# Side-chain replacements in an antibody Fv against ribosomal protein bS6

Target, small ribosomal subunit protein bS6 of Bifidobacterium longum: MMSAHKYELMFIADPELDERGLKKLTEQYLELVTKEGGSFDEPDYWGRRKLAYEIAGKTEGNYVVVKYTAEPATSDELDRVLNLNESVIRTKILRKG

Starting Fv: VH: EVQLQESGPSLVKPSQTLSLTCSVTGDSIGINYWSWIRKFPGNKLEYMGYIDKEGDTLYHPSLKSRISITRDTSKNQHYLQLSSVTTEDTATYYCANFRNNYWGEGTLVTVSA VL: DIVLTQSPATLSVTPGDSVSLSCRASQSVDVFLHWYQQKSHESPRLLIKYTSKLLSGIPSRFSGSGSGTDFTLSINSVETEDFGMYFCQQSESLPKTFGGGTKLEIK

The predicted pose of the binder on its target:
């Protein structure tokens, strides 16, 4: 098994998705992390915020930040599948260690 | 203002490859997600798959062996190919972007000997 | 695949009637259920996103409710422009799937 690393995911979701739906969406994607042997901290829901610039026709979005530990391949797959969901406006993943 | 337009042959023979083009104006396809959907006689809608901004695809499992979605960002077009068609592939084909709720007008493709 | 079952298949009404269209999912789709209208020779038109969020420009006589596996689209006082097909669509799981549709027609 490849060594795991610490990551921080920030993603921005459709502002029309309410808090319950946002939590469900987040948990669904983080199951990929646990399914592949990783772990994640409690997601930090920053709420609805104005974007610095328009993204995919939206001027606001719901921000979520999650710290997690996973193999690089798991983290790459998480980024890929998040970007395929129409409820996800933007993602950013930073490797922390 | 974003517009999507499907084009391609309206008649395809069984066993051939169905090929359609989606032309997009008013937005760059390289920054968004583009899907193909078809509507069968009897009004059943089927999600076929999409291509993302990185050029990666996801296909409906029932079509995976026969479907290809590709793109040409310089022409601002994306393409559907469906091989080995049968009369059961007769449908109106749409290109769409679900994130921004853009739909093309649809194009009827009939598969007939 | 998540199967969405819509009922009734056809609903015949007089303008001014109020109606409810049902969509049932084979497994939970949580709130990720959307409603489209499609009139003859037109593209699908999104009416409601995330179960109950009415899109801008859609008349307030349309509303959506439900959760999990049971969803309803309601039209309060049907108008003549409302006749056509109505589809539910889920985005909880890939592949995305649509219901079989309900035809709303004039009695």
């Amino acid at each position: 098994m490849m060594s795991a690393h610490k990551y921080e995911l920030m993603f921005i979701a459709d502002p029309e998705l309410d808090e319950r739906g946002l939590k469900k969406l987040t948990e669904q994607y983080l199951e990929l992390v646990t399914k592949e042997g990783g772990s994640f901290d409690e997601p930090d829901y920053w709420g609805r915020r104005k974007l610095a610039y328009e993204i995919a026709g939206k001027t606001e979005g719901n921000y979520v930040v999650v710290k997690y530990t996973a193999e690089p391949a798991t983290s790459d797959e998480l980024d890929r599948v998040l970007n395929l969901n129409e409820s996800v406006i933007r993602t950013k993943i930073l490797r922390k260690g | 203002e974003v517009q999507l337009q499907e084009s391609g042959p309206s008649l395809v023979k069984p066993s051939q490859t169905l090929s359609l083009t989606c032309s997009v104006t008013g937005d760059s396809i390289g920054i968004n997600y583009w899907s193909w959907i078809r509507k069968f006689p009897g009004n059943k809608l089927e999600y076929m798959g999409y291509i993302d901004k990185e050029g990666d695809t996801l296909y409906h499992p029932s079509l995976k062996s026969r479907i290809s979605i590709t793109r040409d960002t310089s022409k601002n077009q994306h393409y559907l190919q469906l091989s080995s068609v049968t009369t059961e592939d007769t449908a109106t084909y749409y290109c769409a972007n679900f994130r921004n709720n853009y739909w093309g007008e649809g194009t009827l493709v009939t598969v007939s000997a | 695949d998540i199967v969405l079952t819509q009922s009734p298949a056809t609903l015949s009404v007089t303008p001014g009637d109020s109606v409810s269209l049902s969509c049932r999912a084979s497994q939970s789709v949580d709130v990720f259920l959307h409603w489209y209208q499609q009139k003859s020779h037109e593209s699908p038109r999104l009416l409601i996103k995330y179960t109950s969020k009415l899109l801008s420009g859609i008349p307030s006589r349309f509303s959506g409710s439900g959760s999990g596996t049971d969803f309803t689209l309601s039209i309060n006082s049907v108008e003549t422009e409302d006749f056509g097909m109505y589809f539910c669509q889920q985005s909880e799981s890939l592949p995305k799937t649509f219901g079989g549709g309900t035809k709303l027609e004039i009695k």

The site spanned target residues Asp14 to Leu25, the loop around Ala56, and Asn83 to Val88. The light chain mainly faced the first region, and the heavy chain the other two. Residues are numbered sequentially along each chain, without an antibody numbering scheme.

All structures and binding outcomes were computed, and none came from experiment. Each design was made from, and compared with, the best so far, termed the parent.

## Light Y50W

Light Tyr50, in CDR-L2, hydrogen-bonded to target Asp14 and Ser87 and packed against Asp14, Glu16 and Leu17. With Y50W, predicted binding fell sharply, and no reliable pose emerged. Tryptophan is bulkier and lacks the hydroxyl, so it probably could not reproduce this fit.

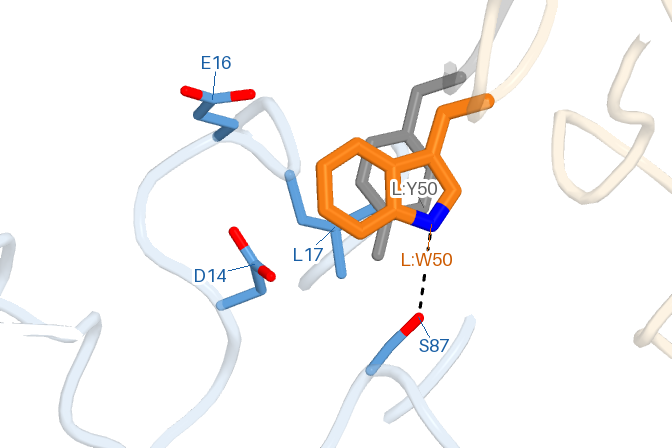
Light Y50W beside target Asp14, Glu16, Leu17 and Ser87, with the old side chain gray, the new one orange and target residues blue. In every panel, a dashed line is a polar contact in that particular model; the description keeps to bonds found in a majority of the models.

## Light S93T

Light Ser93, in CDR-L3, had no consistent target contact. Modelled binding held steady after S93T. Threonine likewise stayed clear of the target, and the parent was retained.

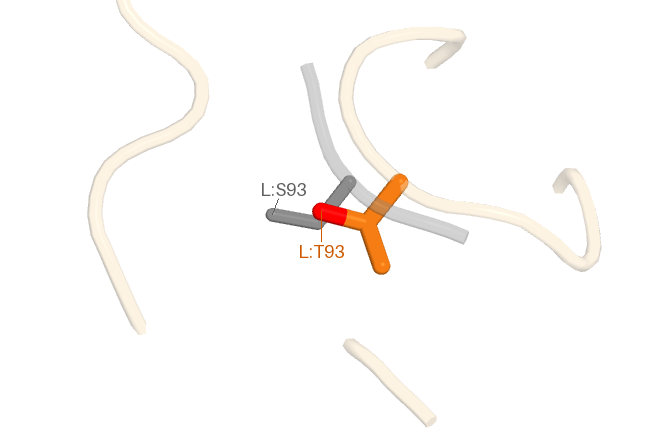
Light S93T, with no target residue near enough to draw.

## Light E92L

Light Glu92, in CDR-L3, only grazed target Gln28. The E92L design was predicted to grip the target better and became the parent. Leu92 packed against Gln28 and hydrogen-bonded to it through its own backbone. Elsewhere, heavy Arg99 gained a hydrogen bond to the target Asn83 backbone, and light Lys49 a salt bridge with target Glu16. A nonpolar side chain probably settled against this helix more readily than a carboxylate, which is costly to desolvate.

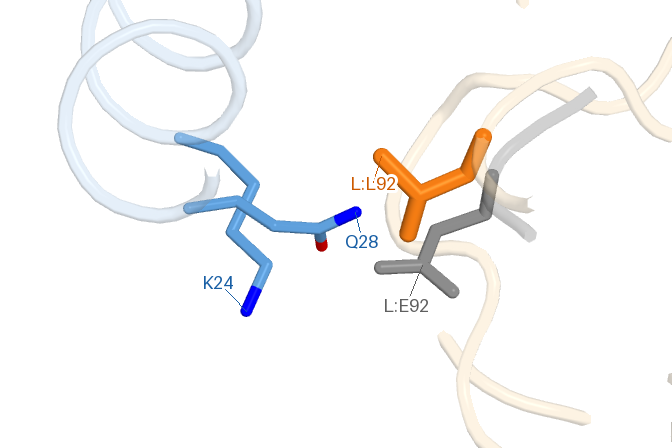
Light E92L beside target Lys24 and Gln28.

## Heavy K53S

Heavy Lys53, in CDR-H2, made no lasting contact with the target. The computed verdict on K53S was unchanged binding. Serine made no contact either, and lysine was kept.

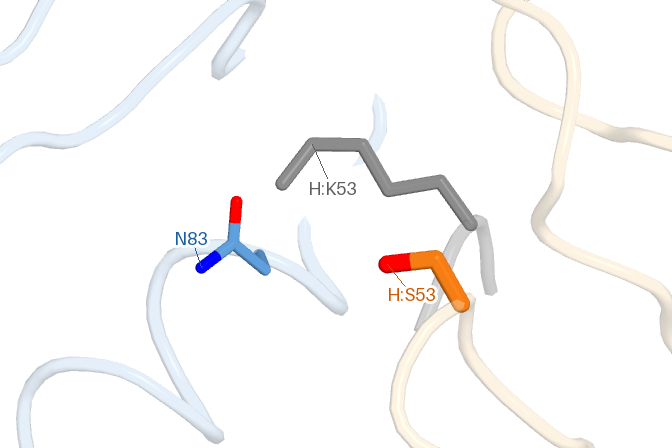
Heavy K53S near target Asn83.

## Heavy L58I + light Y50A

Heavy Leu58, in CDR-H2, rested on target Leu84, while light Tyr50 engaged target Asp14, Glu16, Leu17 and Ser87. Together, the replacements were expected to weaken binding severely, and the complex could not be placed with confidence. Alanine removes both ring and hydroxyl, making it the likelier cause, although this design alone could not separate the two changes.

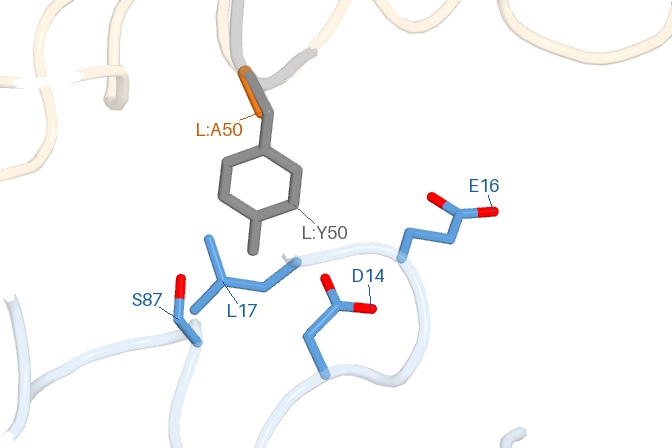
Light Y50A, laid onto the parent's pose, with target Asp14, Glu16, Leu17 and Ser87.

## Heavy F98V + light Y50I

Heavy Phe98, in CDR-H3, packed against target Glu86, and light Tyr50 held its contacts around target Asp14. This pair brought a large predicted loss, with no dependable pose. Both aromatic rings gave way to shorter, branched side chains, and either lost surface could have mattered.

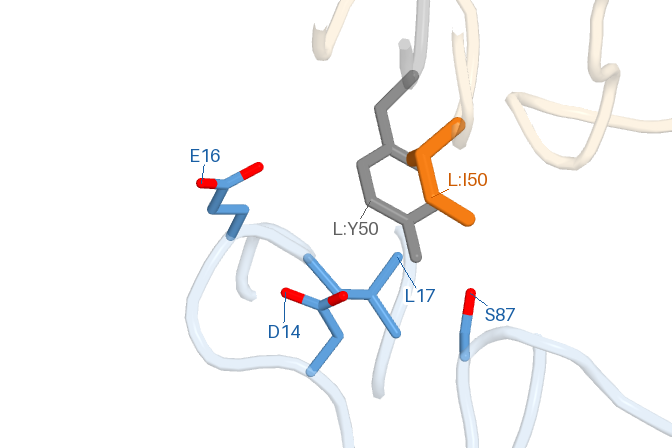
Light Y50I with target Asp14, Glu16, Leu17 and Ser87.

## Heavy G30L + heavy Y50F

Heavy Gly30, in CDR-H1, brushed target Ala56. Heavy Tyr50, in CDR-H2, lay against target Leu84 and hydrogen-bonded to the Asn83 backbone. Binding stayed level in the model, so neither replacement was kept. Leu30 found no steady partner, while Phe50 preserved the Leu84 packing, suggesting that this tyrosine's hydroxyl was dispensable.

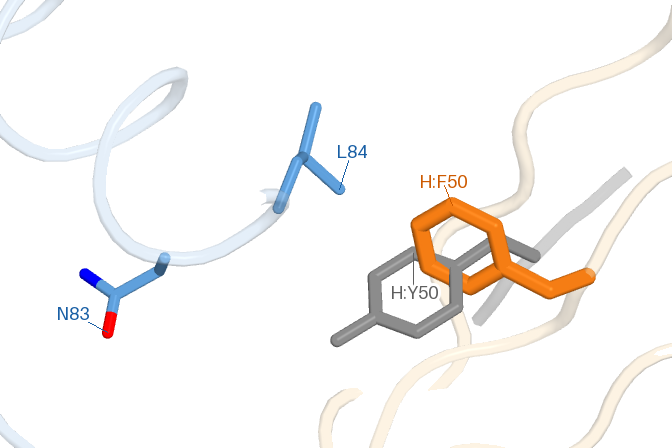
Heavy Y50F with target Asn83 and Leu84.

## Heavy I31D

Heavy Ile31, in CDR-H1, did not engage the target. With I31D, the predicted grip was about the same. Aspartate also lacked a partner, which probably explained the tolerance of a new charge. The parent stood.

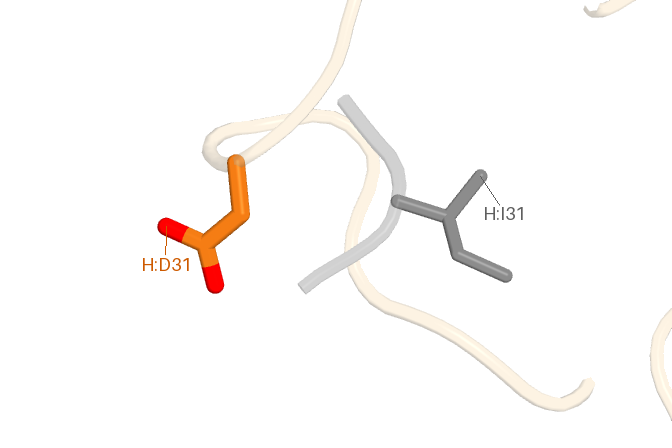
Heavy I31D, with the parent laid onto the new pose and no target residue within drawing range.

## Heavy L58I

Heavy Leu58, which packed on target Leu84, was now replaced alone. The computed outcome was essentially unchanged binding, and leucine was retained. Isoleucine maintained the hydrophobic contact, pointing to light Y50A as the source of the earlier paired loss.

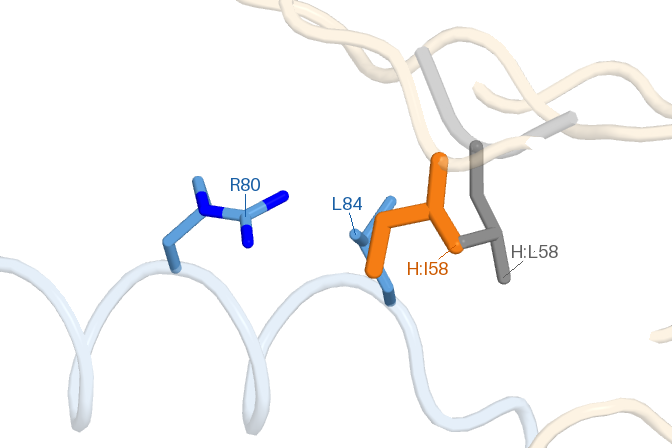
Heavy L58I with target Arg80 and Leu84.

## Heavy R99P + light K53E

Heavy Arg99, in CDR-H3, hydrogen-bonded to the backbone of target Asn83, Asn85 and Val88 and packed against Glu86. Light Lys53, in CDR-L2, lay at the edge of target Glu16. Binding was expected to decrease greatly, and no credible pose was obtained. Proline cannot donate those hydrogen bonds and constrains the loop, while Glu53 might have repelled Glu16. The two effects were not separated.

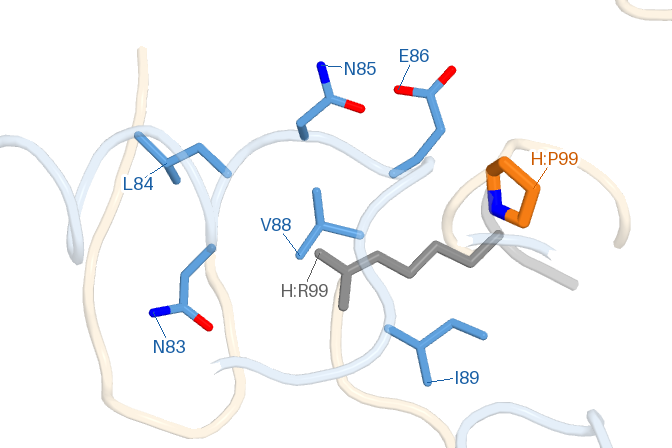
Heavy R99P, laid onto the parent's pose, with target residues Asn83 to Glu86, Val88 and Ile89.

## Heavy E54R + light S93Y

Heavy Glu54, in CDR-H2, had no stable partner, and light Ser93 by now skimmed target Gln28. Modelled binding rose, and both replacements were carried forward. Arg54 formed a salt bridge with target Asp79, Tyr93 packed against Gln28, and light Phe32 gained contact with target Lys24. Complementary charge and a longer reach than serine or threonine offered were both plausible explanations, but neither was isolated.

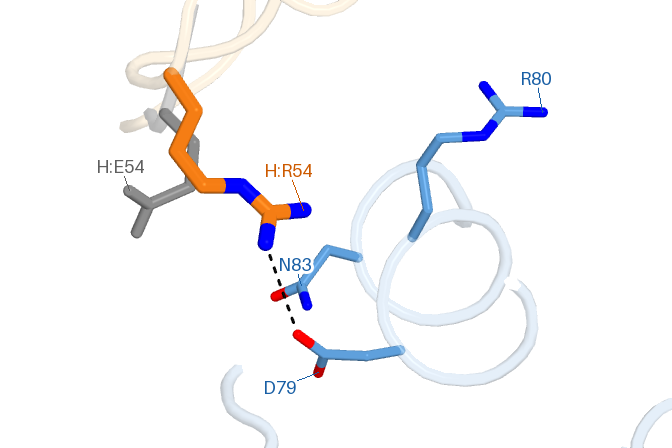
Heavy E54R with target Asp79, Arg80 and Asn83.

## Heavy Y50A + light Y50K

Heavy Tyr50 covered target Leu84, and light Tyr50 contacted target Asp14, Glu16, Leu17 and Ser87. The design was predicted to grip far worse. Ala50 lost contact, while Lys50 formed salt bridges with Asp14 and Glu16 but approached the like-charged target Lys58. The pose shifted, bringing light Asp30 against target Leu17 and Asp18 and costing heavy CDR-H3 contacts with target Ala56, Glu86 and Val88. The new charge pairs apparently could not compensate for removing both rings.

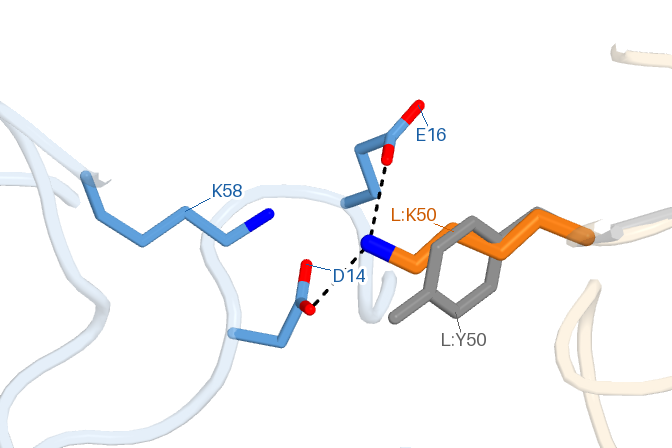
Light Y50K with target Asp14, Glu16 and Lys58, the parent being laid onto the new pose.

## Light K96S

Light Lys96, in CDR-L3, packed against target Glu86 and formed a salt bridge with it. The computed verdict on K96S was improved binding, and it became the parent. Serine made no steady contact, but light Gln89 now hydrogen-bonded to Glu86. Light Leu92 gained packing on target Leu25 and a hydrogen bond from its backbone to target Tyr29. Removing the long side chain may have let the loop seat more closely, outweighing the lost salt bridge.

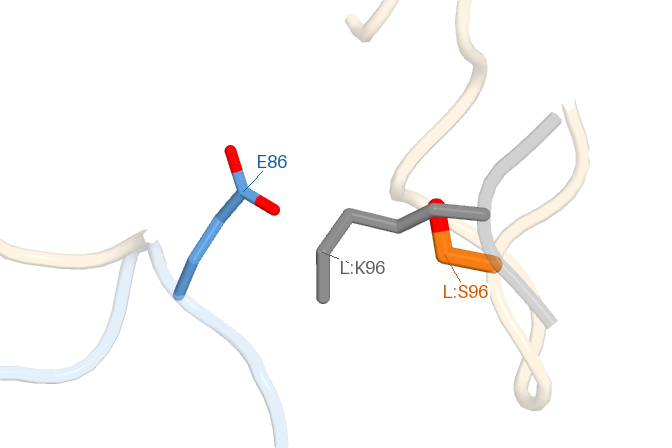
Light K96S with target Glu86.

## Light F32L + light Y50L

Light Phe32, in CDR-L1, lay across target Leu17, Gly21, Lys24 and Leu25, and light Tyr50 adjoined it on Leu17. Predicted binding dropped steeply, leaving no trustworthy pose. Leucines probably could not supply the rings' flat surfaces or the tyrosine's hydrogen bonds. The share due to F32L remained unknown.

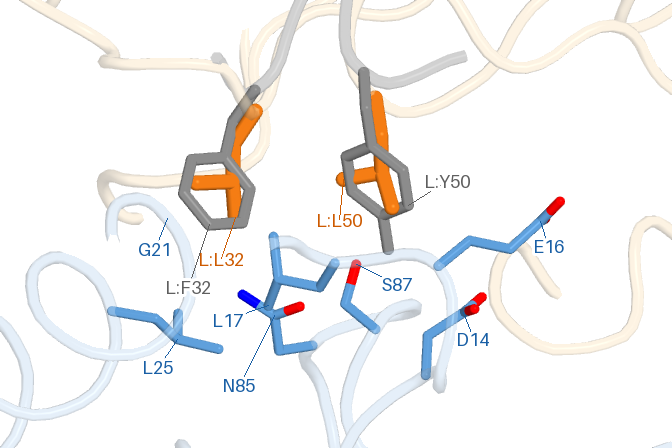
Light F32L + light Y50L with target Asp14, Glu16, Leu17, Gly21, Leu25, Asn85 and Ser87.

## Heavy N32D + heavy Y33G

In CDR-H1, heavy Asn32 had no regular contact, and heavy Tyr33 now touched target Asn83 and Glu86 only lightly. Binding was expected to increase, and both replacements were kept. Asp32 packed on target Ala56, while Gly33 had no steady contact. Heavy Ile29 reached target Gly57, heavy Tyr47 hydrogen-bonded to target Glu86, and heavy Tyr50 packed against it. Hydrogen bonds from heavy Arg99, light Gln89 and light Ser91 to target Asn83, Glu86 and Asn85, respectively, were lost. The vacated space may have permitted repacking, although neither replacement was tested alone.

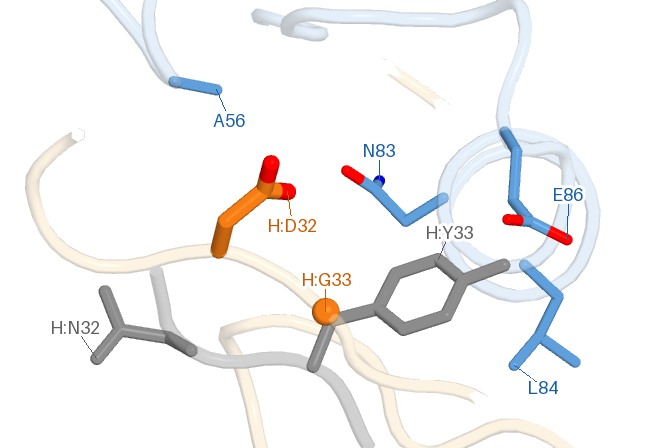
Heavy N32D + heavy Y33G with target Ala56, Asn83, Leu84 and Glu86.

## The final design and the target's preferences

The best design combined heavy N32D + Y33G + E54R with light E92L + S93Y + K96S. It had a confidently modelled interface and was predicted to bind far better than the starting Fv.

Final Fv: VH: EVQLQESGPSLVKPSQTLSLTCSVTGDSIGIDGWSWIRKFPGNKLEYMGYIDKRGDTLYHPSLKSRISITRDTSKNQHYLQLSSVTTEDTATYYCANFRNNYWGEGTLVTVSA VL: DIVLTQSPATLSVTPGDSVSLSCRASQSVDVFLHWYQQKSHESPRLLIKYTSKLLSGIPSRFSGSGSGTDFTLSINSVETEDFGMYFCQQSLYLPSTFGGGTKLEIK

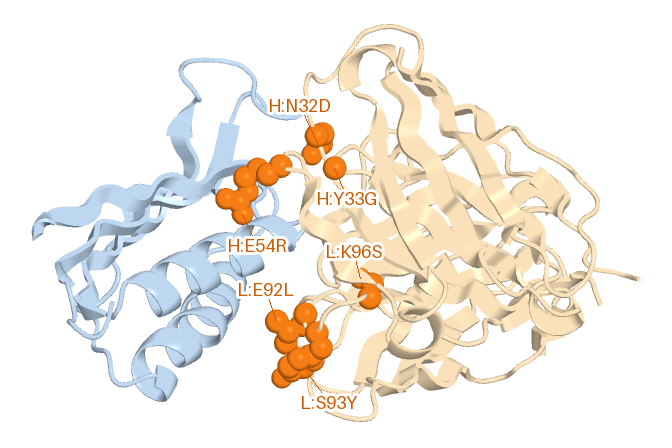
The final complex, with the target pale blue, the binder pale orange and side chains differing from the start as orange spheres.

The predictions favored tyrosine at light 50, offering a ring and hydroxyl to the target's Asp14, Leu17 and Ser87 patch. Every design that replaced it fared far worse. They also supported keeping aromatic light Phe32 against target Leu25, aromatic heavy Phe98 against Glu86, and heavy Arg99 as a donor to the target backbone, although these were changed only in pairs. Target Leu84 accepted nonpolar packing from either tyrosine or phenylalanine at heavy 50, and leucine or isoleucine at heavy 58.

Modelled gains came with leucine at light 92 against target Gln28 and a small residue at light 96 near Glu86. Paired gains supported arginine at heavy 54 opposite target Asp79 with tyrosine at light 93, although that ring's contact did not persist in the final model, and aspartate at heavy 32 with glycine at heavy 33. Overall, the predictions argued against stripping well-packed aromatic rings, combining proline in CDR-H3 with an acid near target Glu16, or assuming that a salt bridge always helps.